Student: The target is acyl-CoA-binding protein from Nocardia: MTDSQDAFEAAHADVRGLTPPPSQGVALQLYAYFQQAVVGDNTTEPPADDDSDARAKWNLWAGMKGMSRQEARSEYIALVENLKRLAGR

The starting minibinder is: SEERRRRRKRLLEEILQAIVEIFKLLRELAKSPSSEAFEAFNEIINGELSEIDIEKVERFIEKVGEKYGDSEKARKLIEALRKLIEVLRELNR

A model of the two together, with the target as the first chain:
């Protein structure tokens, strides 16, 4: 069954067309859910501490340890739907 | 000045760290991807980090208290939200 995967891929395409693009804080969440959905738990080395944006992205993804791929896809889709509602305003 | 720029960068980094902690706590508390609490917080931070509206964060704290009561998780979330306000106030001084 790939229904949630299809919706996830559609959401990913939708977010790339948003105007305005997601804010920095929201982009952290999109990144972390996307990584958790596609890769799973974060087992990478943290980035250099002089790149605060990369560090924040890494930390948020690491904090999702144990979230299933299906759950991460659902979270990503929900966030994109919220952003689409905000953009339609 | 370079000192002012470094201080601003450091405070923006603290805001990012606070947001990460808040999302961790929201996930533990709300347990739903479409939770009203997640949507409300995302709306508050959907803009420049330096322009996050402190009054909206204060209103969100009130809503957390109303919805989740005084549980340990709710108190920790409120503490994290108050830290965000503290950093925002320092940034805007």
């Amino acid at each position: 069954m790939t229904d949630s995967q299809d919706a996830f891929e559609a959401a990913h395409a939708d977010v790339r067309g948003l105007t305005p693009p997601p804010s920095q804080g929201v982009a952290l969440q999109l990144y972390a859910y996307f990584q958790q959905a596609v890769v799973g738990d974060n087992t990478t080395e943290p980035p250099a501490d002089d790149d605060s944006d990369a560090r924040a992205k890494w930390n948020l993804w690491a904090g999702m340890k144990g979230m299933s791929r299906q759950e991460a896809r659902s979270e990503y889709i929900a966030l994109v739907e919220n952003l689409k509602r905000l953009a339609g305003r | 000045s370079e000192e002012r720029r470094r201080r601003r960068k450091r405070l923006l980094e603290e805001i990012l760290q606070a947001i990460v902690e808040i999302f961790k706590l929201l996930r533990e508390l709300a347990k739903s991807p479409s939770s009203e609490a997640f949507e409300a917080f995302n709306e508050i931070i959907n803009g420049e980090l330096s322009e996050i509206d402190i009054e909206k964060v204060e209103r969100f704290i009130e809503k957390v208290g109303e919805k989740y009561g005084d549980s340990e998780k709710a108190r920790k979330l409120i503490e994290a939200l108050r830290k965000l306000i503290e950093v925002l106030r320092e940034l805007n001084r």

All structures and outcomes here are model predictions rather than experimental measurements.

What happens with K9L, R27H, E43R and G47S in the binder?

Tutor: Predicted binding is reduced, and no reliable pose emerges. K9 has no steady partner, but R27 hydrogen-bonds to the backbone of target G63 and rests on M64 and M67. E43 lies against target L86, and G47 makes a backbone hydrogen bond to target S23. Histidine may be too short to replace arginine, but no one swap can be blamed. The parent sequence stays.

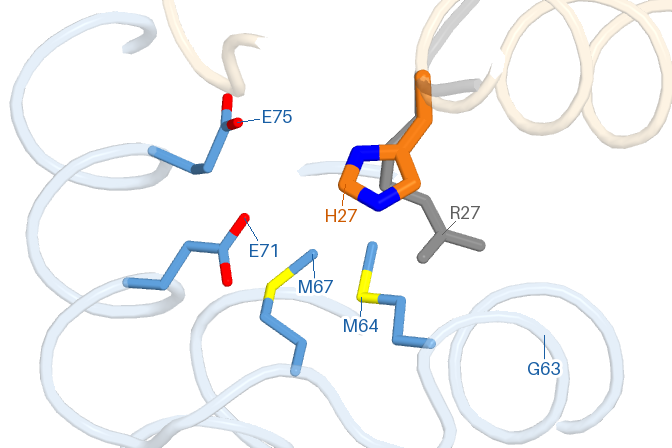
R27H is overlaid on the parent pose near target G63, M64 and M67, with the old side chain gray, the new one orange and target residues blue. Each close-up shows one of several predicted models, with close polar atoms joined by dashes; the discussion ignores those that don't recur across predictions.

Student: How about V20L, in the first helix?

Tutor: This swap is computed to be unfavorable and is dropped. V20 nestles against target A56, N59 and L60, whereas the leucine variant cannot be placed with confidence. Both are hydrophobic, so size or shape probably matters here.

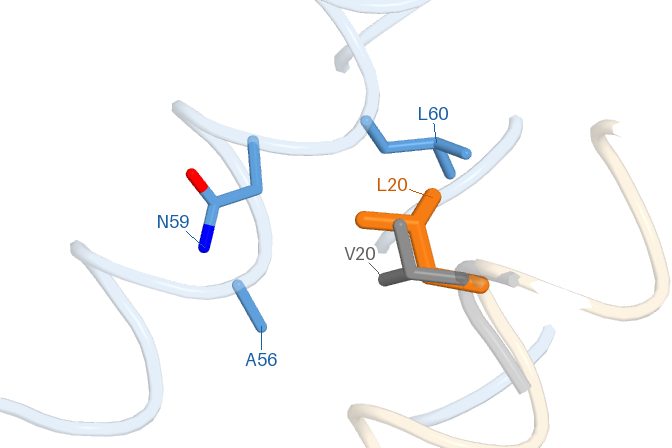
V20L is overlaid on the parent pose beside target A56, N59 and L60.

Student: What do K24N and S32T do?

Tutor: Predicted binding is greatly improved, and both enter the parent sequence. K24 has no steady contact, while N24 grazes target N59, L60 and G63. In the loop, T32 loses serine's faint touch on target E75, but binder S34 gains a backbone hydrogen bond to it. The loop may sit better, though these small changes hardly explain so large a gain.

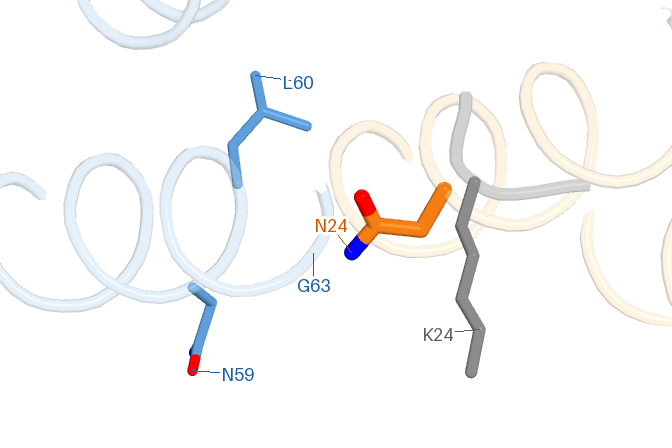
K24N is shown with target N59, L60 and G63.

Student: And V20D, S34D, F38Y and E43I together?

Tutor: The set is computed to be strongly unfavorable, with no dependable pose, and is discarded. D20 puts charge where valine packs, and D34 brings an acid near target E75. I43 cannot keep glutamate's salt bridge to target R89, present in this parent, while F38 only brushes target Q29 and Y33. Several causes are plausible, and none is isolated.

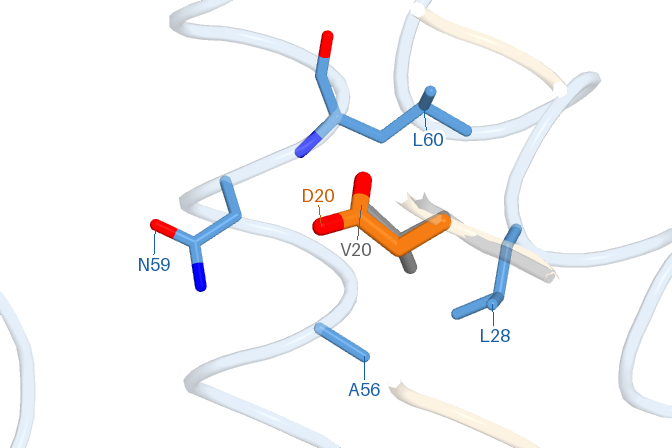
V20D is overlaid on the parent pose among target L28, A56, N59 and L60.

Student: What comes of F23N with E43H?

Tutor: Predicted binding is sharply reduced, so neither is kept. In the parent, F23 leans on target Q29, and E43 meets target L86 and R89. The variant's placement is too uncertain to say what replaces those contacts.

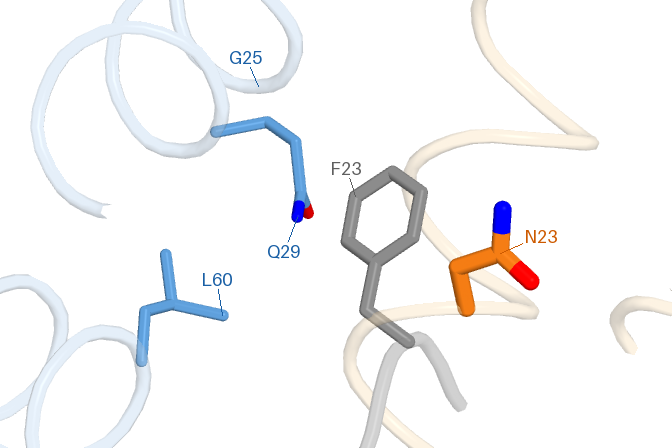
F23N is shown with target G25, Q29 and L60.

Student: And F23N by itself?

Tutor: It too is computed to be strongly unfavorable, again without a trustworthy pose. Losing the ring against target Q29 seems costly in this parent sequence, even with binder E43 intact. F23 stays.

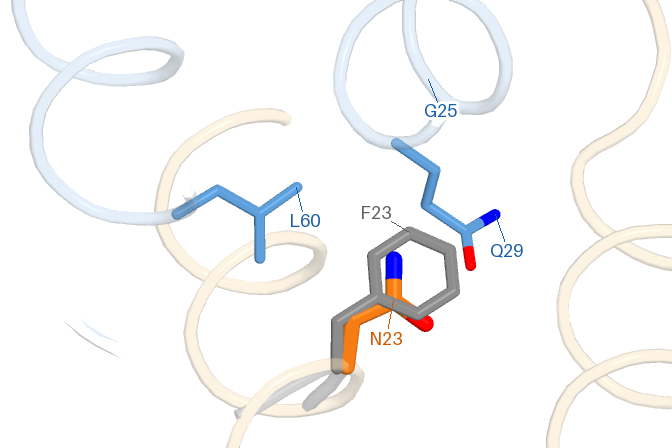
F23N is overlaid on the parent pose near target G25, Q29 and L60.

Student: What about F38I, in the second helix?

Tutor: Predicted binding is essentially unchanged, and the swap is not adopted. Phenylalanine skims target Q29 and Y33, and isoleucine skims only Q29. Apparently neither hydrophobic side chain contributes much.

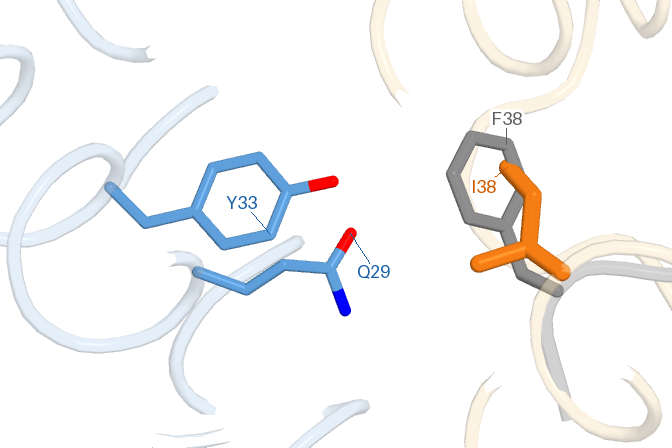
F38I is shown with target Q29 and Y33.

Student: And F38K at the same position?

Tutor: That is computed to be favorable, and it joins the parent sequence. Lysine trades the ring's marginal contacts for a salt bridge with target E75. A long, positive side chain can exploit that acid in a way neither phenylalanine nor isoleucine can, which likely explains the gain.

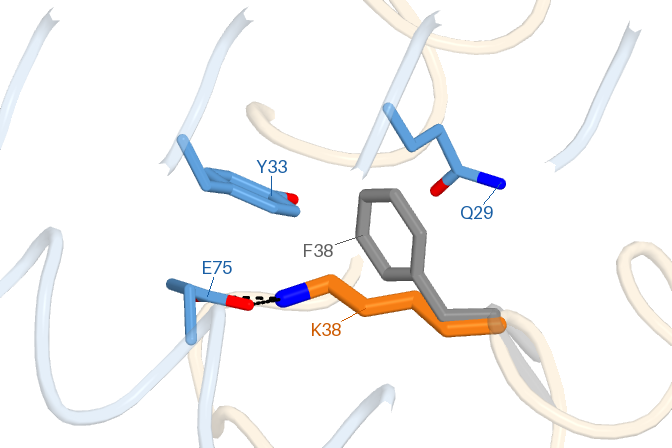
F38K is shown with target Q29, Y33 and E75.

Student: How does a step with E13A and G47H turn out?

Tutor: Predicted binding is improved, and both carry forward. A13 retreats to a light touch on target S52, where binder L16 now packs. H47, like the glycine, only grazes target S23, but binder N46 gains a hydrogen bond there, and binder E43 regains its bridge to target R89. The benefit may come through these other residues, and neither swap can claim it alone.

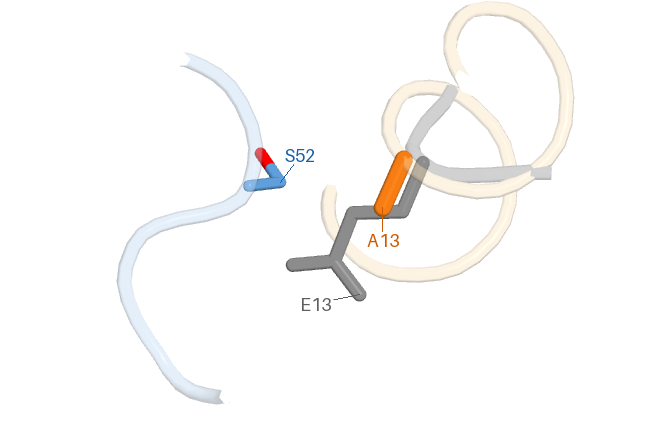
E13A is shown beside target S52.

Student: What about V20K and F23W?

Tutor: The pair is computed to be highly unfavorable and is left behind, with no credible pose. Lysine brings length and charge to valine's seat on target A56, N59 and L60, and tryptophan enlarges the ring beside target Q29. Either might crowd the interface.

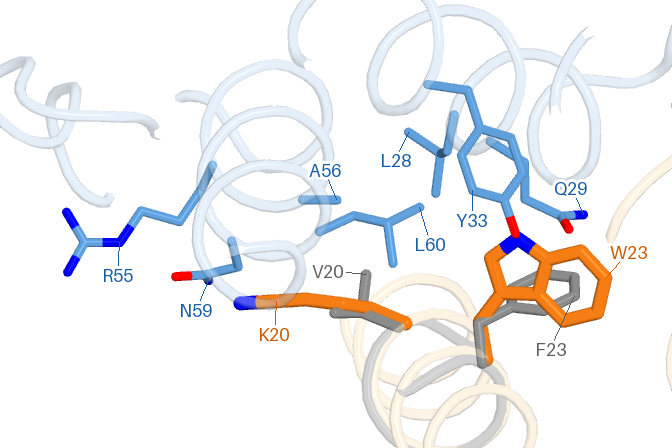
V20K and F23W are overlaid on the parent pose near target Q29, A56, N59 and L60.

Student: How does F23N fare in the current parent sequence?

Tutor: Predicted binding is again much reduced, so F23 remains. Asparagine gives up the packing on target Q29 without finding a steady partner, and the bridge from binder E43 to target R89 also disappears.

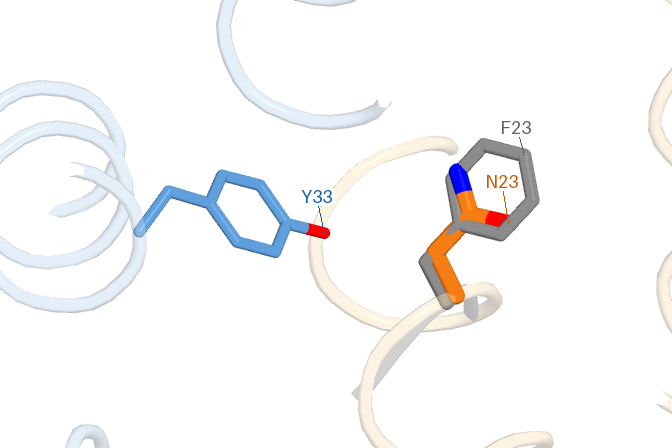
F23N is shown near target Y33, with the old binder laid onto the new pose.

Student: Suppose the swaps are F23Q, E39A, N42S and E43D?

Tutor: Together they are computed to be very unfavorable, and none is retained. Besides the contacts of F23 and E43, they disturb E39, which packs on target N82 and pairs with R85, and N42, which hydrogen-bonds to target Q29 and rests on L79. The smaller side chains may fall short, but without a reliable pose that remains a guess.

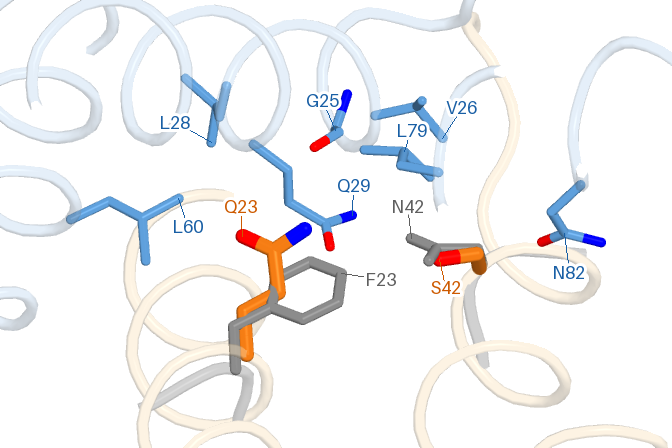
N42S and F23Q are overlaid on the parent pose near target V26, Q29, L60 and L79.

Student: What does N42T do?

Tutor: Predicted binding stays about the same, as does the parent sequence. Threonine loses the hydrogen bond to target Q29, keeps L79 and adds packing on V26. Its methyl group suits those nonpolar neighbors, perhaps offsetting the lost bond.

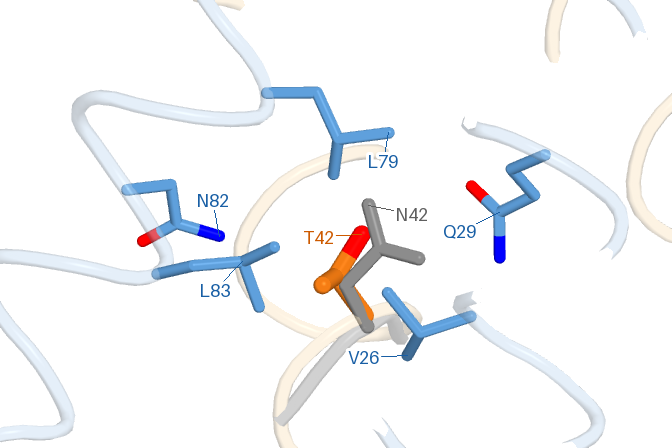
N42T is shown with target V26, Q29 and L79.

Student: And A13F with N42D?

Tutor: Predicted binding is greatly reduced, and both are dropped. The pose shifts, F13 finds no steady contact, and binder L16 leaves target S52. D42 keeps the hydrogen bond to target Q29 but loses L79. Charge may suit that nonpolar patch poorly, though the bulk at binder position 13 could equally be responsible.

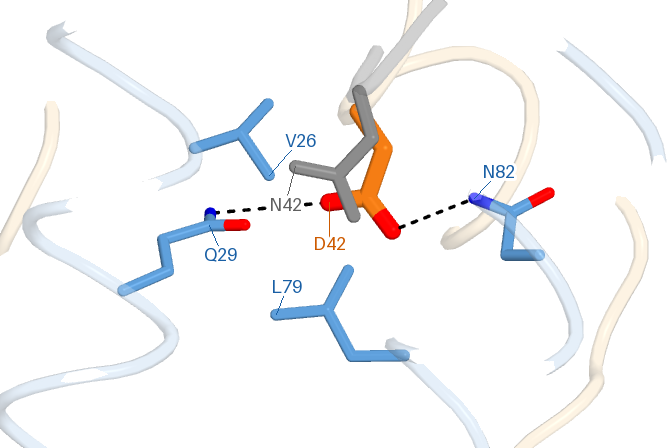
N42D is shown with target V26, Q29 and L79.

Student: What is the effect of E43Y?

Tutor: It is computed to be strongly unfavorable, so E43 stays. Tyrosine keeps neither the packing on target L86 nor the bridge to R89, and binder P33 comes off target S74 and E75. Binder L16 moves from target S52 to L28 and A56, and binder Q17 bonds to the backbone of target S52, but these gains evidently do not compensate. Glutamate may help hold the second helix in place.

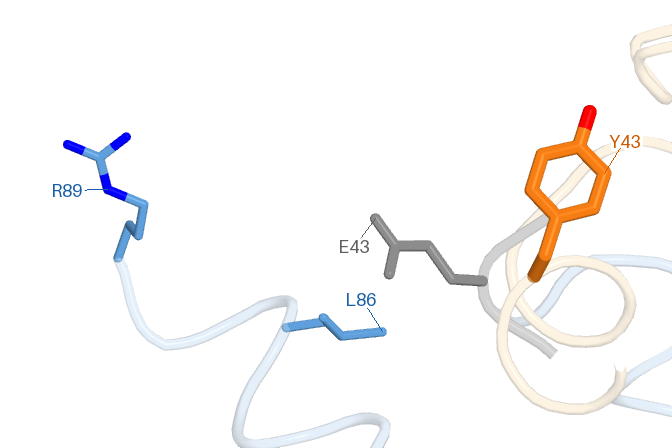
E43Y is shown with target L86 and R89.

Student: What about F23N, K31P, E39N and N42T combined?

Tutor: Predicted binding is improved, and all four are kept. N23 now hydrogen-bonds to target Q29 and packs on it and L60. T42 also bonds to target Q29 while packing on V26 and L79. N39 gives up the salt bridge to target R85 but stays against N82, adding a backbone hydrogen bond. P31, like the lysine, only brushes target E75. Elsewhere, binder L16 gains target L28, and binder N46 loses a hydrogen bond to target S23.

Alone, F23N is computed to be unfavorable and N42T neutral, so context matters. Proline may stiffen the loop, or the polar groups may fit together around target Q29, but no swap is isolated as the cause.

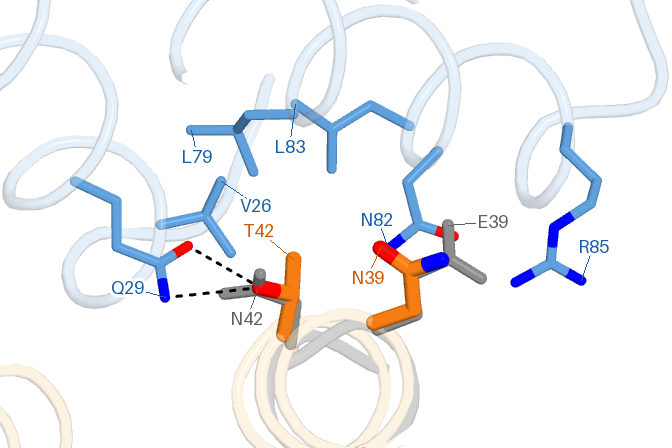
N42T and E39N are shown with target V26, Q29, L79, N82 and R85.

Student: Which design is best overall?

Tutor: That one, with a confidently modelled interface and predicted binding far better than at the start: SEERRRRRKRLLAEILQAIVEINNLLRELAPTPSSEAKNAFTEIINHELSEIDIEKVERFIEKVGEKYGDSEKARKLIEALRKLIEVLRELNR

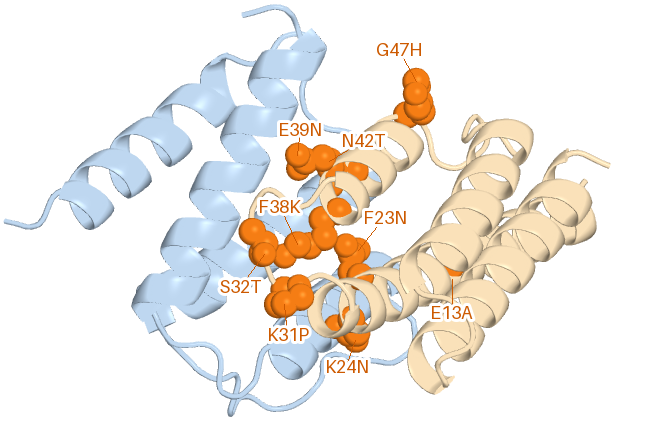
The final complex has the target in pale blue, the binder in pale orange and the side chains that differ from the start as orange spheres.

Student: So what does this target want from a binder?

Tutor: In the first helix, the predictions favor compact valine at 20 against target A56, N59 and L60, with L16 on target Q24, L28 and S52. R27 reaches target Y33, M64 and the backbone of G63. Target Q29 takes either phenylalanine packing from position 23 or, with the accompanying swaps, hydrogen bonds from N23 and T42.

In the second helix, they favor a positive side chain at 38 for target E75, a small uncharged one at 42 beside target V26 and L79, and glutamate at 43 against target L86. Binder P33 covers target S74 and E75, N39 meets target N82, and I45, N46 and L49 hold the target stretch from S23 to V26.

They disfavor larger or charged residues at 20, replacing E43, and removing the ring at 23 on its own. Bulk at 13 and an acid at 42 are suspect too, although several of these warnings rest on combined swaps.